Sixteen Ways to Ask What a Lipoprotein Surface Wants

How does a binder hold a surface that is greasy in the middle and polar around the edge? The target is a Bacillus lipoprotein, or one domain of it. Its site has nonpolar residues, W49, L72, V74 and L107, close to polar or charged ones: R31, K51, Q76, H84, H85 and K93. A side chain that suits one neighbor may offend the next.

The binder is a nanobody, and residues are numbered sequentially along each chain shown. Structures and outcomes alike are computed: each verdict is a prediction from a modeled interface, not a measurement.

Target sequence: MTRTIWTCLFMLLLATSLCACQSVQQFESKRPSAEEVLALDEQADLFQWGKTVYEANVDWTHQLTVTKDQQLGVIQKTAAKHFHHGTATHLKKGTAIYSVKERNDLLIAELNGQIIIYAAHAEG
Starting nanobody sequence: QVKLEESGGGLVQAGGSLRLSCAASGSTYDIVVMGWFRQAPGKEREFVADINLETGSTYYADSVKGRFTIYRDNYKNTVYLQMNSLKPEDTAVYYCNALSEYFGNLYWGQGTQVTVSS

The predicted pose of the binder on its target:
Amino acid sequence: MTRTIWTCLFMLLLATSLCACQSVQQFESKRPSAEEVLALDEQADLFQWGKTVYEANVDWTHQLTVTKDQQLGVIQKTAAKHFHHGTATHLKKGTAIYSVKERNDLLIAELNGQIIIYAAHAEG
Amino acid sequence: QVKLEESGGGLVQAGGSLRLSCAASGSTYDIVVMGWFRQAPGKEREFVADINLETGSTYYADSVKGRFTIYRDNYKNTVYLQMNSLKPEDTAVYYCNALSEYFGNLYWGQGTQVTVSS
Repeated sequence: MTRTIWTCLFMLLLATSLCACQSVQQFESKRPSAEEVLALDEQADLFQWGKTVYEANVDWTHQLTVTKDQQLGVIQKTAAKHFHHGTATHLKKGTAIYSVKERNDLLIAELNGQIIIYAAHAEG
Repeated sequence: QVKLEESGGGLVQAGGSLRLSCAASGSTYDIVVMGWFRQAPGKEREFVADINLETGSTYYADSVKGRFTIYRDNYKNTVYLQMNSLKPEDTAVYYCNALSEYFGNLYWGQGTQVTVSS
């Protein structure tokens, strides 16, 4: 009786620890919406491509050498809310978006001959 | 894997019409955008049009607005590009493209030639 009660209490404590870890793990593995990112940083330079949010000026990208690959489309709308595929906070309508040869978690915007690197907010 | 098969290209007189088709097969459940690009000889591949498969929203390059229409069939595995009022400058290889909801999963067709004669 006492061993069985102790085992049940131990399993319950493990379950609560796993739930807490699952909550953190679920948040980390979540594909955040543009609105969720902007709630944390209202000045974020981002766009949604497909269902994935891409953000500029991410620190780990500053040392990368990237090679523009193929055009994937263009920015379709500049807006602060109501994000769909091709909606951007800062990039203007018509800005070309390119894939990157070296990595699948980066996109390039090309504007006036300048390249801006955008990094995905999702684990692929 | 996703496979894209284009058809409907050919030779047409200026002012004429063509309809391109792109059939998607394989693991298509994750495809969220389909579209068309074109590449003329000696030029970079350029965006033509796309359609969001979830919302039905379409977007067109300025050079084709009012002349081209992208749409999909009721089963959402085929997209079409209706090209009207064709001009010689529309001559290119036209590529179908599909974007997965997962980043890095981008698919291309092999292309279909459209030639618009004067």

In the starting model, the binder's F37 and F47 cover the target's Q71 to V74 strand, L99 lies against W49, and E54 and E101 form salt bridges with K51. This design is the first running best.

1. Y102 sits in CDR3, only just within reach of the target's R31. What happens if Y102D puts a negative charge beside that arginine?

Result: the mutation is computed to be unfavorable, and the running best stays. D102 does form a salt bridge with R31, but V32 loses K51 and F37 loses L72 and G73. Perhaps the new charge pair doesn't repay the lost nonpolar contact.

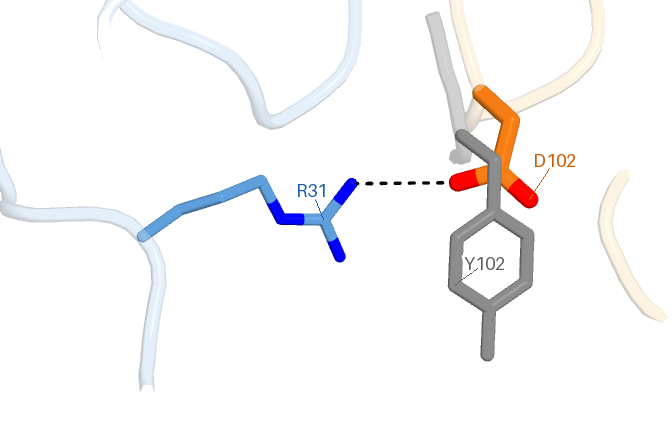
Close-up of Y102D beside the target's R31, with the old side chain in gray, the new one in orange and the target's residues in blue. These views use one predicted model apiece and draw its polar contacts as dashes; only those that persist from model to model count as bonds in the text.

2. In the running best, V32 in CDR1 rests on K51, and E54 in CDR2 makes a salt bridge with the same lysine. Can V32Y+E54D, a larger aromatic plus a shorter acid, hold K51 as well?

Result: predicted affinity falls sharply, and neither mutation is kept. The model finds no reliable placement for this mutant, so its contacts can't be read. Tyrosine's bulk or the acid's shorter reach may be to blame; the pair can't say which.

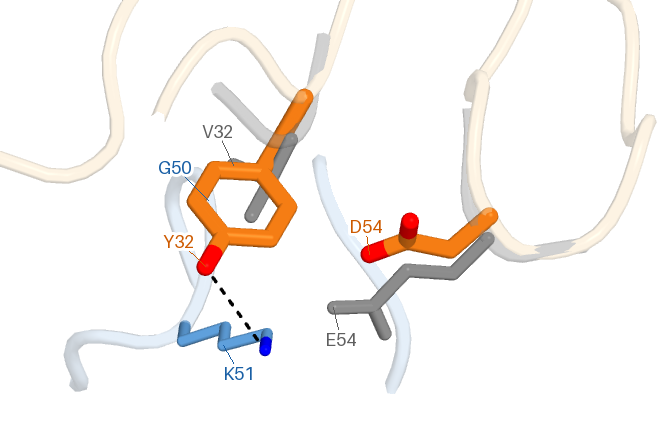
Close-up of V32Y+E54D near the target's G50 and K51.

3. D50, in CDR2, hydrogen-bonds to the target's Q76 and H85. Does D50Q, which keeps a polar side chain but drops the charge, do the same job?

Result: it is computed to be very unfavorable, and D50 stays. The mutant has no trustworthy pose, so there are no new contacts to compare. One inference is that the negative charge matters near H85, which polarity alone doesn't replace.

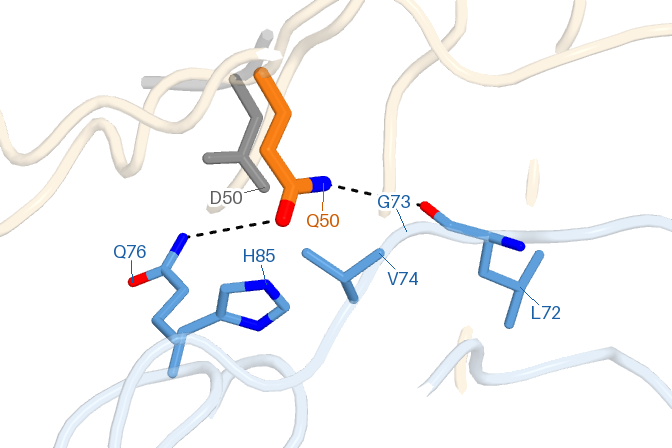
Close-up of D50Q near the target's L72, G73, V74, Q76 and H85.

4. V33 in CDR1 presses on H85, while Y59 in CDR2 covers V74, Q76 and K93. What if V33S+Y59S trims both to small, polar side chains?

Result: predicted affinity rises, and this mutant becomes the running best. The binder shifts on the target. Both serines make only light contact, but V32 moves from K51 to H85, F47 reaches Q71, and N52 hydrogen-bonds to Q76. Less bulk may allow this closer fit, though the two mutations aren't separated.

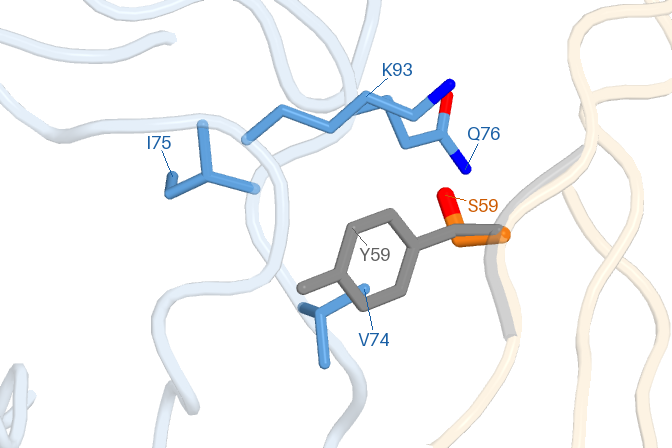
Close-up of Y59S near the target's V74, I75, Q76 and K93, with the old binder laid onto the new pose.

5. In the shifted pose, D50 lies only lightly against V74 and Q76. N52, also in CDR2, hydrogen-bonds to Q76 and to the backbone of H85. Can D50G+N52K, which removes one side chain and lengthens the other, keep this corner together?

Result: the pair is computed to be very unfavorable, and both original residues stay. No dependable pose emerges. Losing an acid while adding a positive charge near histidines may hurt, but the shares can't be divided.

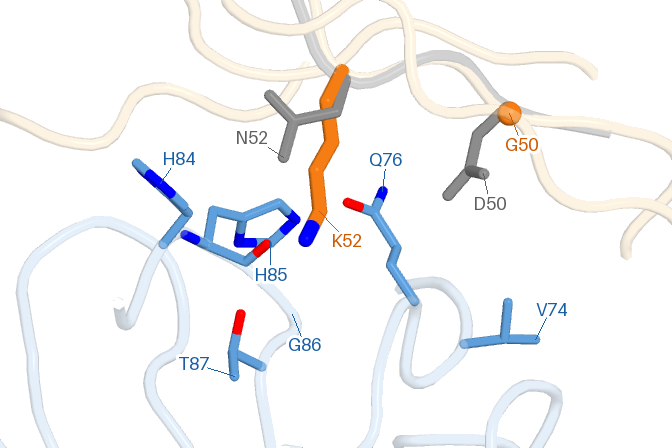
Close-up of D50G+N52K near the target's V74, Q76, H84, H85, G86 and T87, laid onto the earlier design's pose.

6. L99, in CDR3, touches both W49 and H85. Does it matter if L99I keeps the side chain greasy but moves its branch closer to the backbone?

Result: predicted affinity rises, and I99 joins the running best. I99 keeps H85 but gives up W49, and F47 loses Q71. Elsewhere, S33 now hydrogen-bonds to Q76, and S57 to that residue's backbone. The changed shape may let CDR2 and CDR1 settle better.

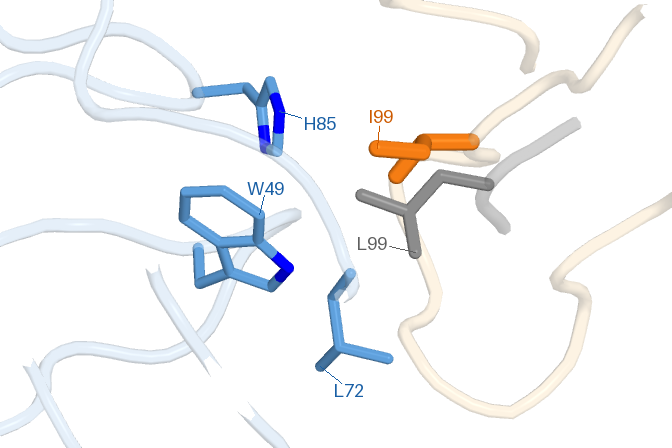
Close-up of L99I near the target's W49, L72 and H85.

7. I99 now touches H85 alone. Would I99M, with a longer and more flexible nonpolar chain, gain by reaching further?

Result: it reaches further, yet it is computed to be unfavorable, and I99 stays. M99 touches W49, L72 and H85, while F37 regains L72 and F47 regains Q71. The S33 hydrogen bond to Q76 is lost. That loss, or the cost of holding a flexible chain still, may outweigh the added contact.

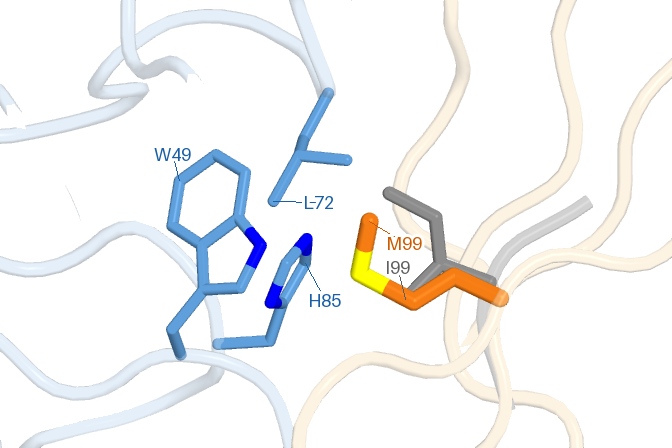
Close-up of I99M near the target's W49, L72 and H85.

8. N52 bonds to Q76 and to the backbone of H85, and S57, also in CDR2, bonds to the backbone of Q76. Can N52R+S57M replace these compact polar groups with longer ones?

Result: predicted affinity falls steeply, and the running best is unchanged. The model can't place the mutant with confidence. Both new side chains are much larger, so crowding is a fair guess, but neither is tested alone.

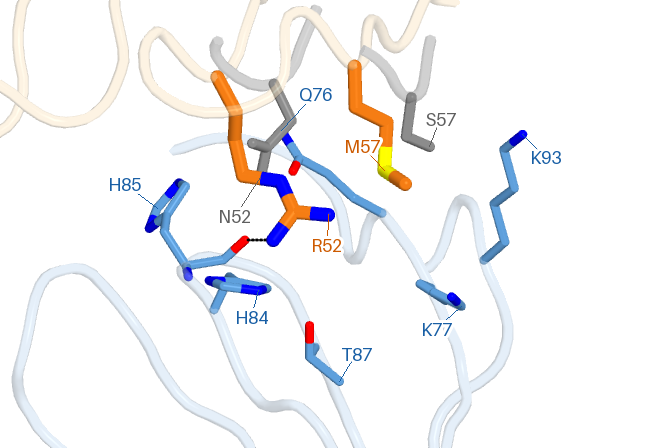
Close-up of N52R+S57M near the target's Q76, K77, H84, H85, T87 and K93.

9. S33 hydrogen-bonds to Q76, and Y102 now lies on K51. If S33D+Y102N brings an acid to the first position and a small amide to the second, is the polar network stronger?

Result: it is computed to be very unfavorable, and neither mutation is kept. D33 still bonds to Q76 and also touches H85, and N102 bonds to R31. However, Y102's contact with K51 is gone, as is S57's bond to Q76. The listed contacts don't fully explain so large a drop.

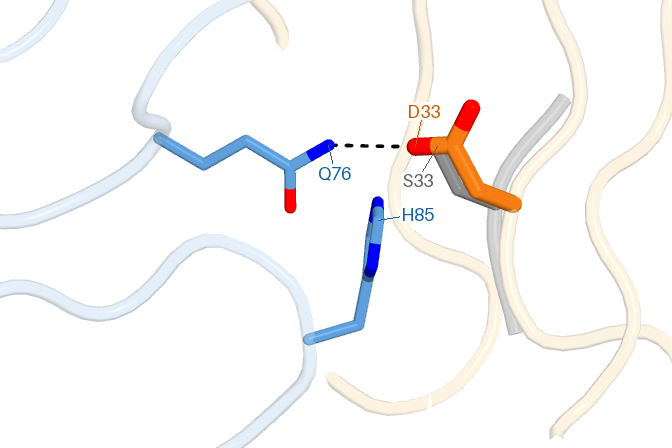
Close-up of S33D near the target's Q76 and H85.

10. S100, in CDR3, only grazes the target's G50, and its neighbor Y102 covers K51. What does S100Y+Y102P do, adding an aromatic ring at one position and removing one at the other?

Result: predicted affinity is essentially unchanged, so the running best stays. Y100 still only grazes G50. P102 keeps contact with K51, and its backbone bonds to K51's backbone and to the target's T52, while E101 loses its own backbone bond to K51. The exchange looks roughly even.

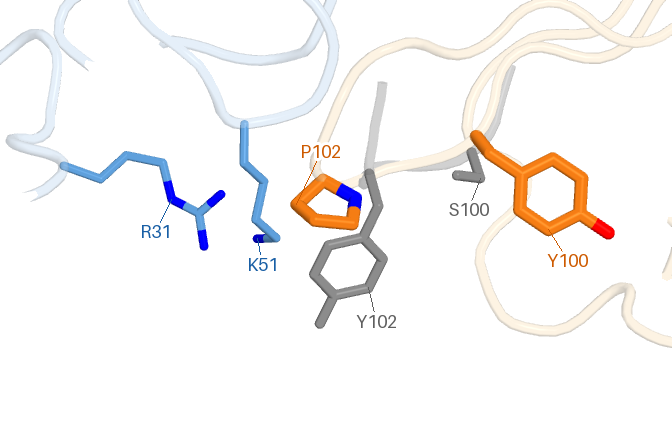
Close-up of S100Y+Y102P near the target's R31 and K51.

11. I99 rests on H85, with W49 nearby. Could I99Q use an amide to find a hydrogen bond there?

Result: it finds one, with W49, and touches both W49 and H85, yet it is computed to be very unfavorable. I99 stays. S57 also loses its bond to Q76. A polar amide probably pays too much to be buried against this largely nonpolar patch.

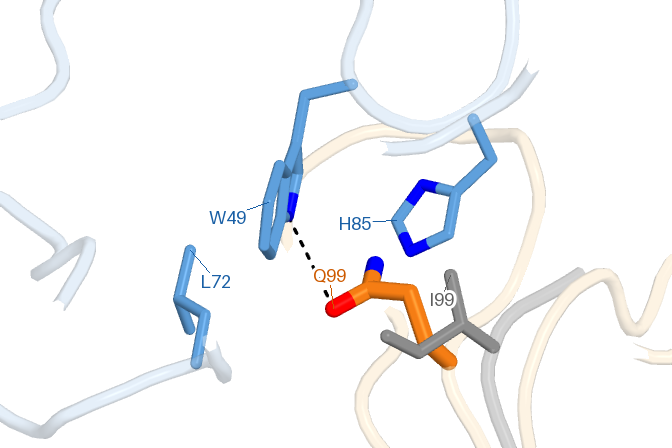
Close-up of I99Q near the target's W49, L72 and H85.

12. N52 still holds Q76 and the backbone of H85, and E101 in CDR3 meets K51 through a backbone hydrogen bond and side-chain contact. What if N52F+E101D trades the amide for a ring and shortens the acid?

Result: predicted affinity falls far, and both original residues stay. No firm pose is found. Phenylalanine can't make N52's side-chain hydrogen bonds, which is a likely part of the problem, though E101D may contribute.

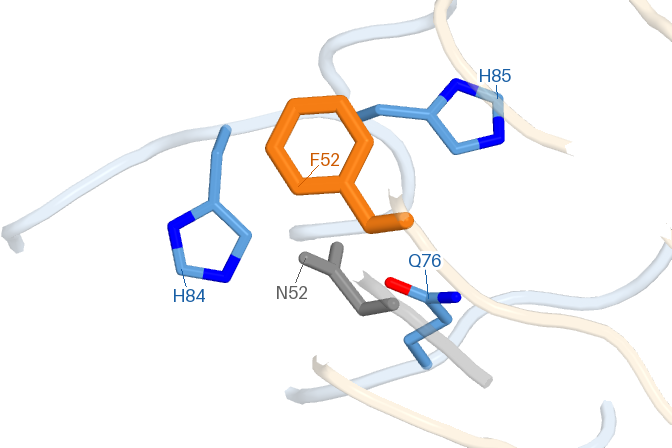
Close-up of N52F near the target's Q76, H84 and H85.

13. S59 lies lightly against V74, I75, Q76 and K93. With a valine so near, shouldn't S59L gain from more greasy surface?

Result: it is computed to be very unfavorable, and S59 stays. L59 does press on V74 and K93, but S57 loses its bond to Q76, and T58 loses its backbone bond to K93. The bulkier side chain may push this stretch of CDR2 out of place.

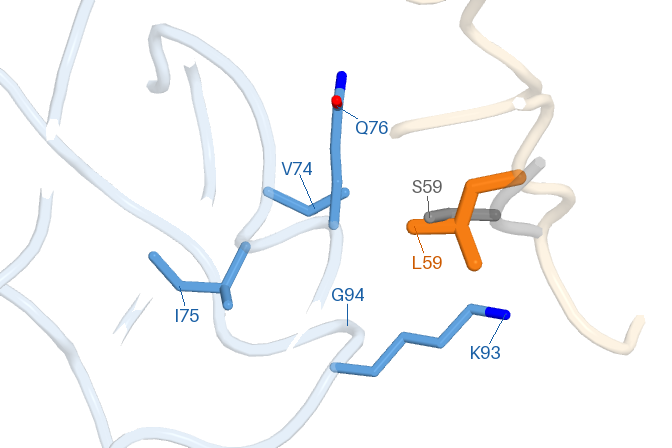
Close-up of S59L near the target's V74, I75, Q76, K93 and G94.

14. V32 rests on H85. Is V32S, small and polar like the serine next door, good enough?

Result: predicted affinity falls sharply, and V32 stays. S32 still touches H85, and so now does S33, while S57 loses its bond to Q76. The contact list barely accounts for the size of the drop; less nonpolar surface at position 32 is one plausible cause.

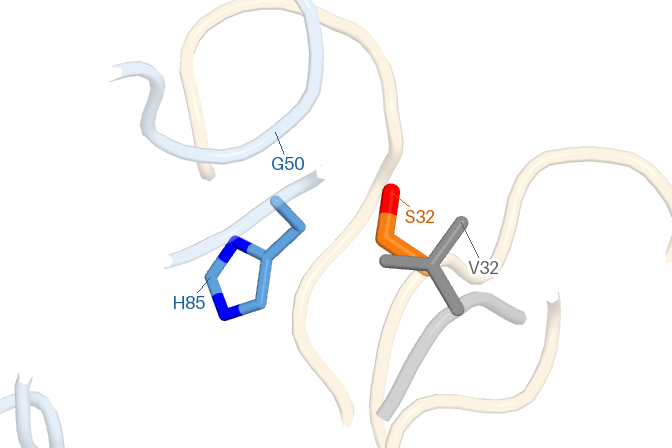
Close-up of V32S near the target's G50 and H85.

15. S33 bonds to Q76, and Y102 covers K51. Can S33Y+Y102F, a large ring in CDR1 and a tyrosine stripped of its hydroxyl in CDR3, hold the same ground?

Result: the pair is computed to be very unfavorable, and the running best stays. The mutant has no confident placement. Since Y102F is a modest change, the bulk of Y33 is the likelier suspect, but that remains a guess.

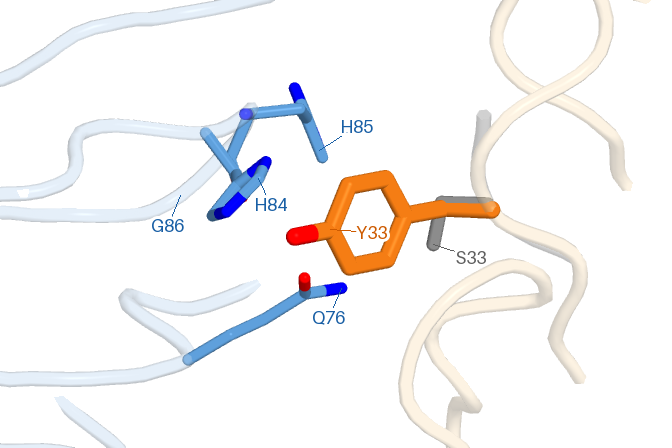
Close-up of S33Y near the target's Q76, H84, H85 and G86, laid onto the earlier design's pose.

16. G104, in CDR3, has no lasting contact with the target, and L106 only brushes L72. What does G104P+L106P do, placing two rigid, nonpolar residues in the loop?

Result: predicted affinity rises, and both prolines are carried forward. P104 touches L107, and its backbone bonds to W49; P106 sits more firmly on L72. S57 loses its bond to Q76, evidently a tolerable loss here. Stiffer, greasier residues may suit this patch, but the pair isn't split.

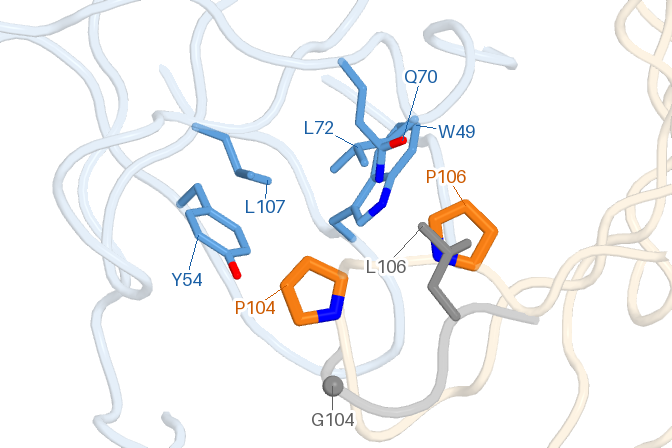
Close-up of G104P+L106P near the target's W49, Y54, Q70, L72 and L107, with the old binder laid onto the new pose.

That last mutant is the overall best, predicted to be far better than the start. It carries V33S, Y59S, L99I, G104P and L106P.

Final nanobody sequence: QVKLEESGGGLVQAGGSLRLSCAASGSTYDIVSMGWFRQAPGKEREFVADINLETGSTSYADSVKGRFTIYRDNYKNTVYLQMNSLKPEDTAVYYCNAISEYFPNPYWGQGTQVTVSS

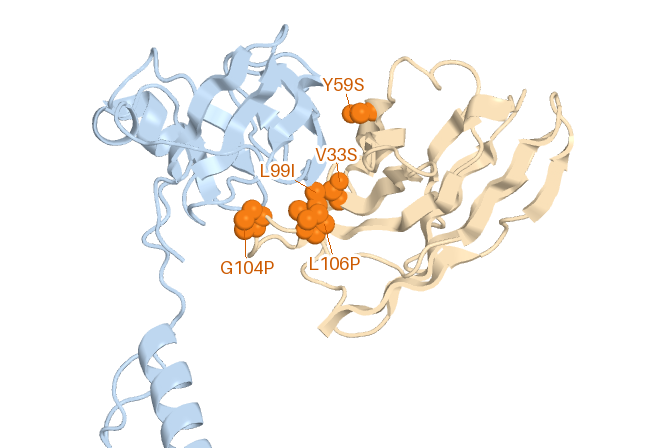
The whole final complex, with the target in pale blue, the binder in pale orange and the side chains that differ from the start as orange spheres.

What, then, does this target want? Around Q76 and H85, the predictions favor compact polar residues in CDR2: D50, whose replacement by glutamine alone is costly, and N52, whose replacements all fail, though always with a partner. At 33, serine fits and bonds to Q76; aspartate and tyrosine do worse, again in pairs. At 59, serine is favored over leucine, so bulk there is best avoided.

Against H85, position 32 favors valine over serine. Position 99 wants a branched, nonpolar side chain: isoleucine beats leucine, methionine and glutamine, each compared singly. Near W49, L72 and L107, prolines at 104 and 106 are favored as a pair.

For K51, the final model keeps E101 as a salt-bridge partner, though its one replacement was tested only beside N52F. At 102, aspartate is unfavorable alone, while proline is tolerated alongside S100Y. The broader lesson is that an added contact isn't always a gain: several mutants touch more of the target at the changed position and are still predicted to bind less well.